Student: A lysine on one of the target's helices faces a pair of aspartates on the binder. What surrounds it? The target is the tail terminator from Caudoviricetes, and the binder is a nanobody.

Target: MPIANYTTTMTVNASVEKITKMLIKAGVRAIQTEYGPQGNARGLTFSMDTEWGERQFSLPVRVEGVLEALKRQKVEPRYQKFAHAERVAWRIAHDWLRAQLAIIDAGMTTTAEVFFPYLVLGYDQATPITAYKQYTTTQREIVQ

Starting nanobody: EVQLVESGGGLVQAGGSLRLSCVASGIISSLDLMAWYRQPPGNERDWVATIFDDATSYADSVKGRFTVSRDNAKNTLYLQMNSLEPEDTATYYCWDNKNNIWGQGTLVTVSS

Computed backbone of the complex, before any changes:
């Protein structure tokens, strides 16, 4: 079964715009789009109020993973380009965020619960260290 | 390059209203995320409001009293402040998220 939205025609900029509007409506203070070395959008860092005060979250949009999935699933060759994988990745991120914001609005969960793995605890140079990354590092140190 | 200049600050009595303006000297679109912050005397800068297109968000302390808006034809961001309280006394700054650029600020003093 091919990855969700693999035939999307929505541009990266359109997806980022929709995501930004959703996050602002949900109470986000500021959003930074993260860019790779080639100027391509590859994630979002945003800040919003939580029960612990203002917190920052880093949501990666891993285009390379999407591209690998498209190749592994042997979709039509026109869909196996990096630029298309970007469109797919950002469309998936949009749909995921919409669902998360909906379950928060419905009272099924909290902002902190949904976004905890992406909570920024600090930086290694310009790279955010998220709660998930810190937990993963701690597990490796314990097993080693 | 974008430069931001705030204006419209002044002295106002509690319960009064004031409208702040932030004029940009560069290209600003409705898709540029812009915000207002304020710095009370002797304190850290606090977030007030954010706008992107027609989407807005507000700090709890100003919700229902302040309205952020923009006029793209004039490259101007506005903050309408109603039902002002002495706790609203601060220097108000306009901020452009994309370039991380701040204006010089405009002082609002609310007397009791």
């Amino acid at each position: 079964m091919p990855i969700a939205n693999y035939t999307t025609t929505m541009t990266v900029n359109a997806s980022v715009e929709k995501i930004t509007k959703m996050l602002i409506k949900a109470g986000v203070r500021a959003i930074q789009t993260e860019y790779g070395p080639q100027g391509n959008a590859r994630g979002l860092t945003f800040s919003m109020d939580t029960e612990w005060g203002e917190r920052q979250f880093s949501l990666p949009v891993r285009v390379e993973g999407v591209l690998e999935a498209l190749k592994r699933q042997k979709v039509e060759p026109r869909y196996q380009k990096f630029a298309h994988a970007e469109r797919v990745a950002w469309r998936i991120a949009h749909d995921w965020l919409r669902a998360q914001l909906a379950i928060i609005d419905a009272g099924m969960t909290t902002t902190a619960e949904v976004f905890f793995p992406y909570l920024v605890l600090g930086y290694d140079q310009a790279t955010p260290i998220t709660a998930y990354k810190q937990y993963t590092t701690t597990q490796r140190e314990i097993v080693q | 390059e974008v430069q931001l200049v705030e204006s419209g600050g002044g002295l106002v009595q509690a319960g009064g209203s004031l409208r702040l303006s932030c004029v940009a000297s560069g290209i600003i679109s409705s898709l540029d995320l812009m915000a207002w912050y304020r710095q009370p005397p002797g304190n850290e800068r606090d977030w007030v409001a954010t706008i992107f297109d027609d989407a807005t968000s507000y700090a709890d302390s100003v919700k229902g009293r302040f309205t952020v808006s923009r006029d793209n034809a004039k490259n101007t961001l506005y903050l309408q402040m109603n039902s002002l309280e002495p706790e609203d006394t601060a220097t108000y700054y306009c901020w452009d998220n994309k370039n991380n650029i701040w204006g010089q600020g405009t002082l609002v003093t609310v007397s009791s």

Tutor: All structures and outcomes here are computed, not measured. Numbering runs sequentially along each chain, without an antibody scheme. Your lysine is target K21, which forms salt bridges with binder D53 and D54 in CDR2. Binder L31, F52 and A55 rest on the same helix, while L33 and S57 reach between it and neighbouring target residues. Binder W47, T50, W95 and N97 line an adjacent target strand.

Student: Suppose the first step changes the binder from L to K at position 31 and T to S at position 56. Is that an upgrade?

Tutor: Yes, a predicted upgrade, and it becomes the incumbent, the design that further substitutions build on. In CDR1, L31 simply lies against target E17; lysine keeps that contact and adds a salt bridge. A close approach between the like charges of binder D53 and target E17 also disappears. Position 56 only grazes target I24 either way, so charge pairing is the likelier explanation, though neither substitution is isolated.

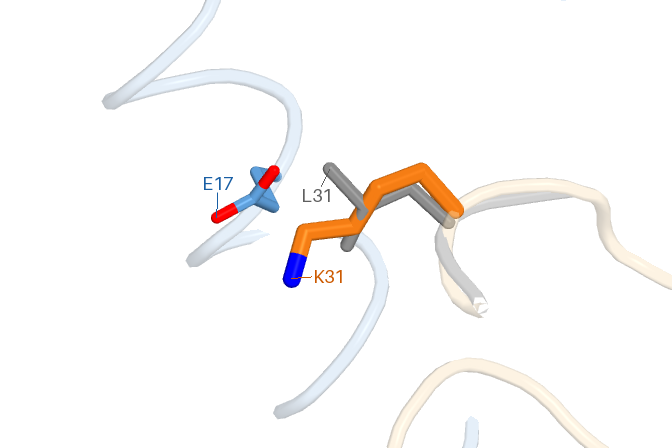
L to K at position 31 beside target E17, with the old side chain gray, the new one orange and the target's residues blue. Throughout, dashed lines are the polar contacts of just the one model drawn; the text counts only contacts that most of the models share.

Student: What do F to N at position 52 and D to I at position 54 do to binding?

Tutor: They greatly impair predicted binding. In the incumbent, F52 covers target E17, T20 and K21, and binder D54 pairs with that lysine. The variant has no reliable placement. Losing an aromatic surface and a negative charge could both matter, and their effects cannot be separated.

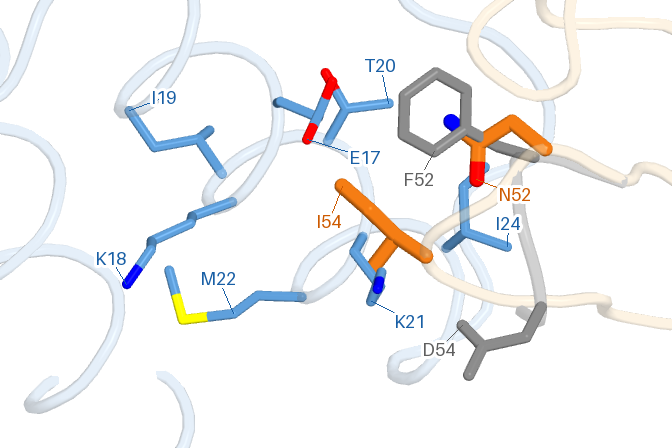
F to N at position 52 and D to I at position 54, overlaid on the earlier pose near target E17, T20 and K21.

Student: How does L to I at position 33 affect the bound state?

Tutor: The modelled bound state is severely destabilised. Binder L33, in CDR1, spans target I24 on the helix and I31 on the strand, whereas the variant cannot be placed with confidence. Isoleucine branches closer to the backbone and may fit poorly in this particular design, but the contacts do not explain so large an effect.

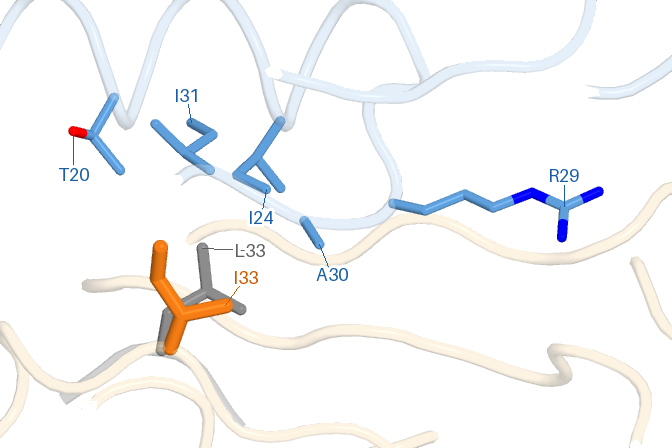
L to I at position 33, overlaid on the earlier pose near target T20, I24 and I31.

Student: Do F to L at position 52 and N to M at position 97 make this a weaker binder?

Tutor: Yes, it is predicted to be far weaker. The incumbent holds the helix with F52, while its N97, in CDR3, hydrogen bonds to the backbone of target I31. The variant sits elsewhere, with L52 against target Y135, T138, Q139 and I142, and binder M97 against target F116 and Y135. Methionine's side chain cannot replace that hydrogen bond and leucine covers less surface, so either may loosen the original hold.

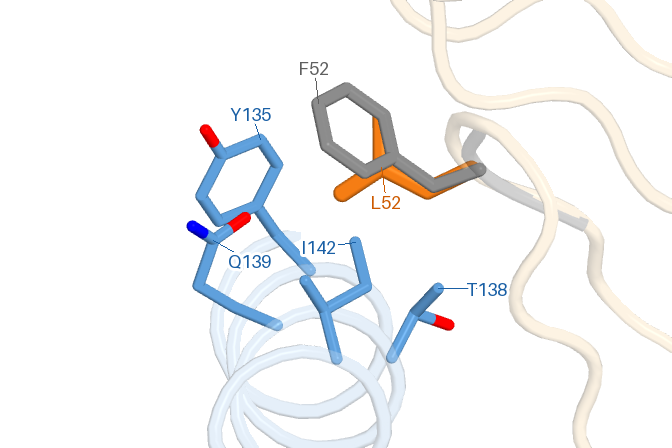
F to L at position 52, with the old binder overlaid on the new pose near target Y135, T138, Q139 and I142.

Student: Good or bad for binding: K to H at position 31 with S to Y at position 57?

Tutor: Very bad, by prediction, and no dependable pose emerges. The incumbent's K31 pairs with target E17, and its S57, in CDR2, touches target I24 and G27 and hydrogen bonds to the backbone of V28. Mostly uncharged histidine probably weakens the pairing, and tyrosine may crowd the target loop.

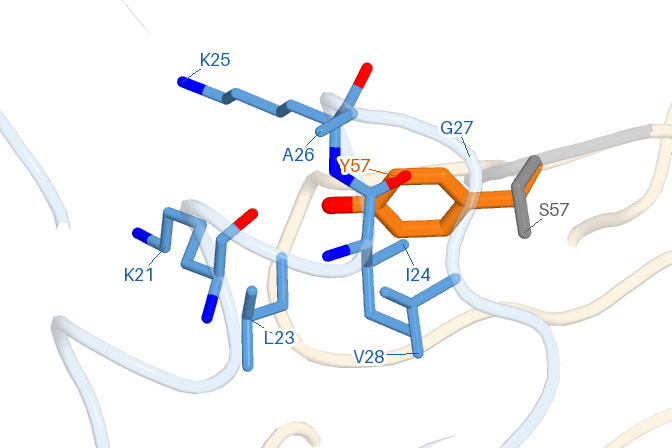
S to Y at position 57, overlaid on the earlier pose near target I24, G27 and V28.

Student: Rate S to G at position 57: helps, hurts, or neutral?

Tutor: It helps predicted binding and gives a new incumbent. Glycine surrenders serine's hydrogen bond to target V28 and only brushes I24. However, binder W47 gains contact with target G27, binder T50 with target I24, and binder A55 recovers its starting contact with target K21. Removing the side chain plausibly lets the surrounding surface settle closer.

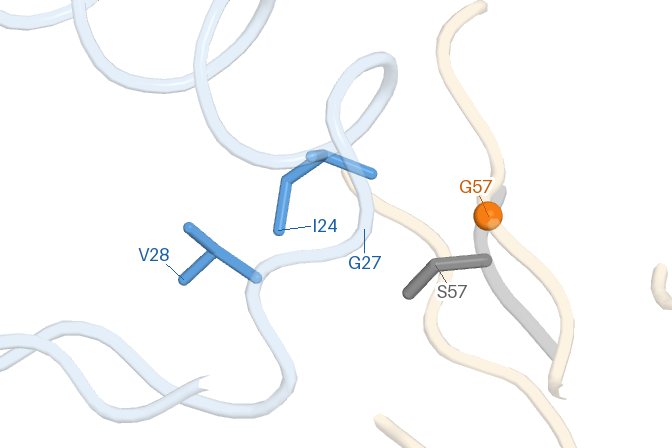
S to G at position 57 beside target I24, G27 and V28.

Student: Would K to S at position 31 with G to T at position 57 be an upgrade?

Tutor: No, a large predicted downgrade, with no trustworthy pose. Serine cannot make lysine's salt bridge to target E17, and threonine puts a branched side chain where glycine skims target I24. This step alone cannot divide the blame.

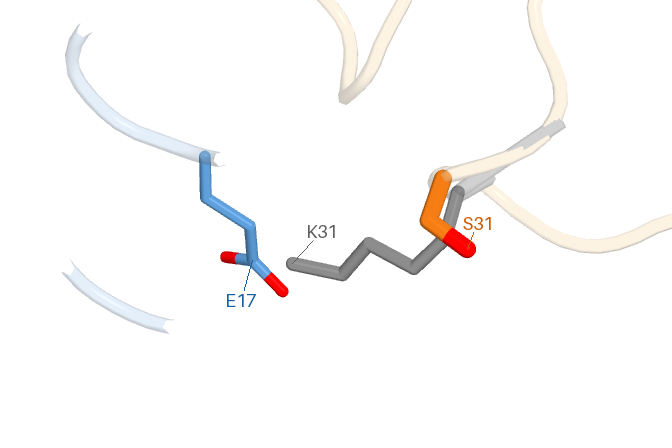
K to S at position 31, overlaid on the earlier pose near target E17.

Student: Explain what F to Y at position 52 and A to Y at position 55 do to binding.

Tutor: They sharply impair modelled binding, leaving the placement uncertain. Both positions press on the target helix in the incumbent, the phenylalanine against E17, T20 and K21, the alanine against K21, I24 and K25. There may be too little room for an added hydroxyl, a ring in place of a methyl, or both.

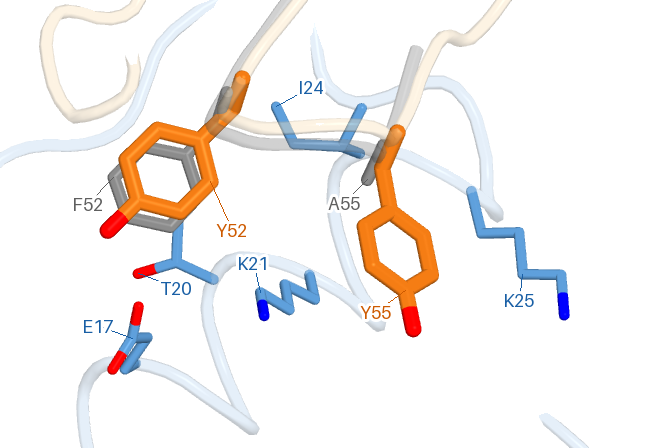
F to Y at position 52 and A to Y at position 55 beside target E17, T20, K21, I24 and K25.

Student: How would you characterise the impact of L to I at position 33 with S to I at position 56?

Tutor: The computed bound state is stabilised, and both substitutions enter the incumbent. Binder position 33 keeps its contact with target I31 and trades I24 for T20. Binder position 56 only grazes target I24 and K25, before and after. The same substitution at 33 fares very poorly alone in the earlier design, so context matters: binder G57, I56 or both may let it fit.

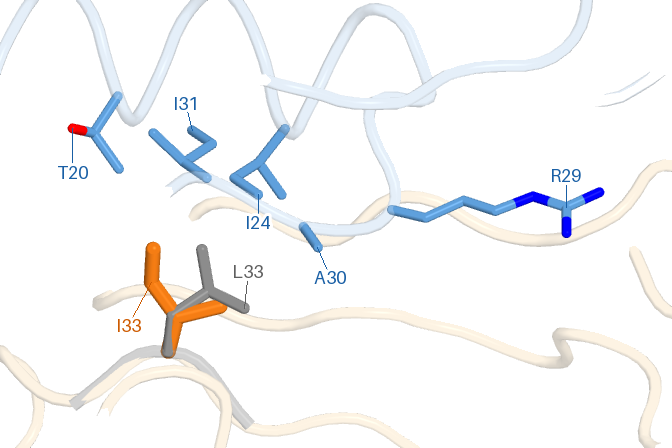
L to I at position 33 beside target T20, I24 and I31.

Student: Do K to S at position 31 and I to L at position 33 weaken the binder?

Tutor: Yes, it is expected to bind more weakly, so the incumbent stays. Binder S31 makes no lasting contact, forfeiting the salt bridge to target E17. The leucine keeps target I31 but moves from T20 back to I24, and binder N97 loses a backbone hydrogen bond that the incumbent makes to target Q32. Any of these could contribute.

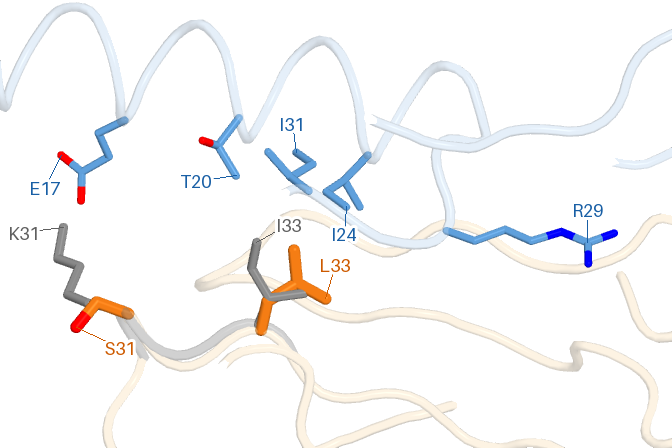
I to L at position 33 and K to S at position 31 beside target E17, T20, I24 and I31.

Student: Is N to S at position 97 good or bad for binding?

Tutor: Very bad in the predictions. Binder N97 hydrogen bonds to the backbone of target I31 and uses its own backbone to bond with target Q32. Serine makes neither bond and scarcely reaches that isoleucine. Although polar, it is probably too short to fasten CDR3 to the strand.

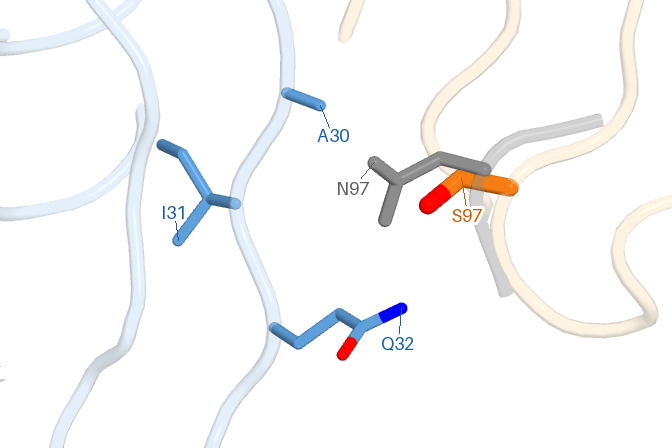
N to S at position 97 beside target A30, I31 and Q32.

Student: Does G to N at position 57 help, hurt, or make no difference?

Tutor: It hurts predicted binding badly. Where glycine hardly meets the target, asparagine lies against I24 and G27 and hydrogen bonds to the latter's backbone. Yet binder W47 loses target G27, binder T50 loses target I24, and binder N97 loses its bond to target Q32. The side chain seems to act as a wedge, gaining local contacts at the expense of the wider interface.

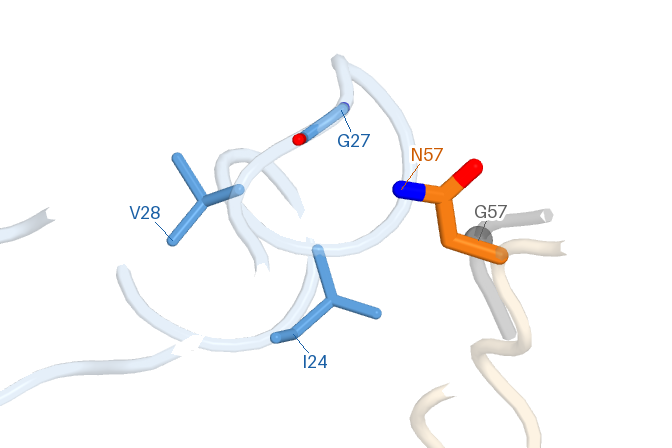
G to N at position 57 beside target I24, G27 and V28.

Student: Suppose the substitution is just G to T at position 57. Is that an upgrade?

Tutor: No, a steep predicted downgrade. Glycine's light touch on target I24 gives way to a binder with no settled placement. Threonine does this damage even with binder K31 intact, which supports the inference that space here is tight.

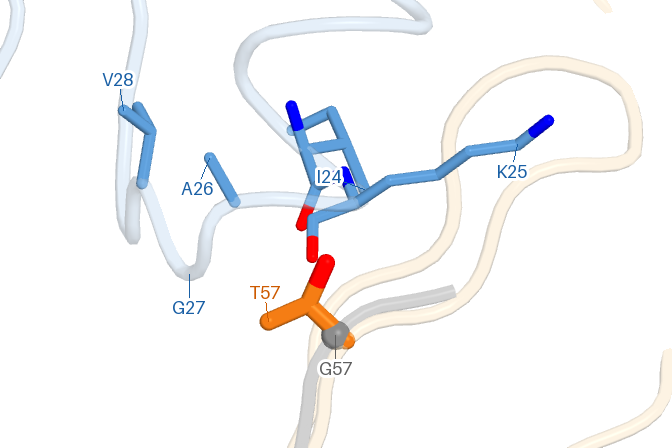
G to T at position 57, overlaid on the earlier pose near target I24, G27 and V28.

Student: What happens to binding with I to Y at position 33 and A to Y at position 55?

Tutor: Modelled binding is heavily impaired, and no convincing pose remains. The incumbent's I33 nestles against target T20 and I31, and its A55 against target K21, I24 and K25. Tyrosine may overfill either space.

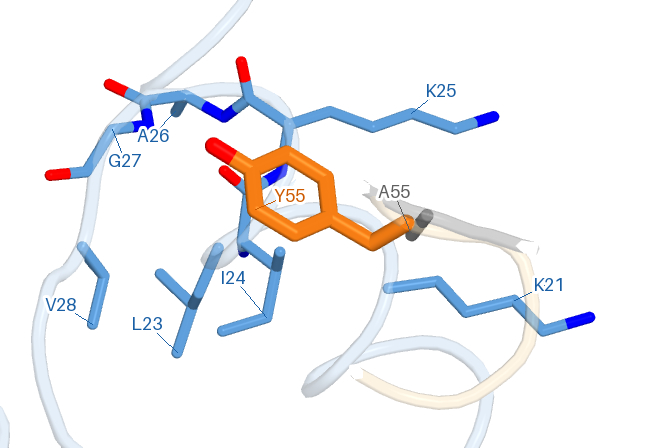
A to Y at position 55, overlaid on the earlier pose near target K21, I24 and K25.

Student: How do I to W at position 33 and D to Y at position 54 affect the bound state?

Tutor: The predicted bound state is greatly destabilised, and its geometry is unclear. Tryptophan may be too large for isoleucine's place between target T20 and I31, while tyrosine lacks the charge for aspartate's salt bridge to target K21. Either could be responsible.

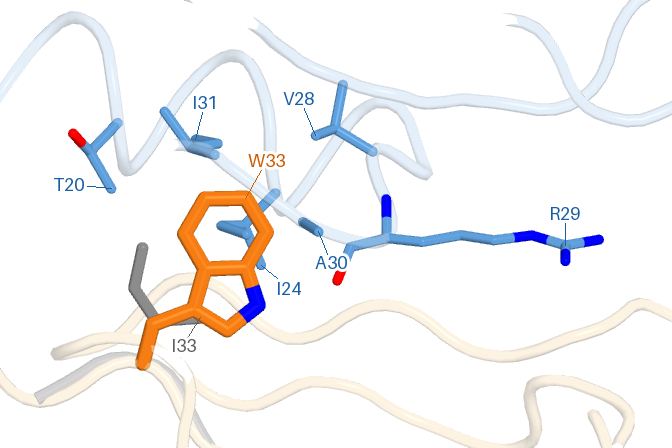
I to W at position 33, overlaid on the earlier pose near target T20, I24 and I31.

Student: With I33 and I56 in the incumbent, do F to Y at position 52 and A to Y at position 55 make it weaker?

Tutor: Yes, far weaker by prediction. The snug contacts of phenylalanine and alanine around target K21 again give way to an uncertain placement. The changed background does not rescue this pair, and crowding remains a plausible cause.

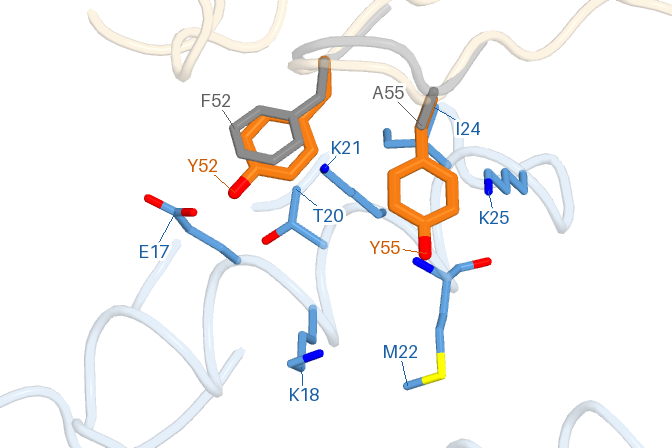
F to Y at position 52 and A to Y at position 55, overlaid on the earlier pose near target E17, T20, K21, I24 and K25.

Student: Which design comes out best overall?

Tutor: The incumbent carrying L to K at position 31, L to I at position 33, T to I at position 56 and S to G at position 57. It is predicted to bind far better than the start, with a confidently modelled interface.

Final nanobody: EVQLVESGGGLVQAGGSLRLSCVASGIISSKDIMAWYRQPPGNERDWVATIFDDAIGYADSVKGRFTVSRDNAKNTLYLQMNSLEPEDTATYYCWDNKNNIWGQGTLVTVSS

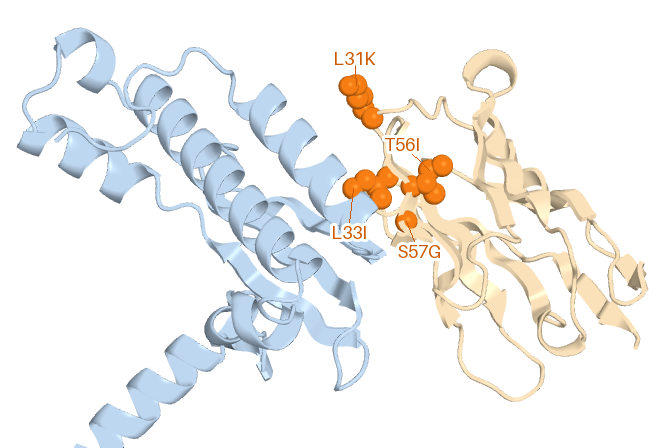
The whole final complex, with the target pale blue, the binder pale orange and the side chains that differ from the start as orange spheres.

Student: So what does this target want from a binder?

Tutor: Along the helix, the predictions favor complementary charges: binder K31 for target E17, and binder D53 and D54 for target K21. They also favor close packing from the binder's aromatic F52, small A55 and a medium aliphatic residue at 33, where isoleucine's value depends on context. The evidence for positions 31, 52, 54 and 55 comes from paired substitutions.

Along the strand, they favor binder N97 hydrogen bonding to target I31 and Q32. Binder W47, T50 and W95 cover target R29 and A30, though these binder positions, like D53, are never varied. At binder position 57, glycine fares best of the residues tried, apparently by making room. The things to avoid are a larger side chain there, bulky rings at 33 or 55, a shorter side chain at 97, and loss of the salt bridges.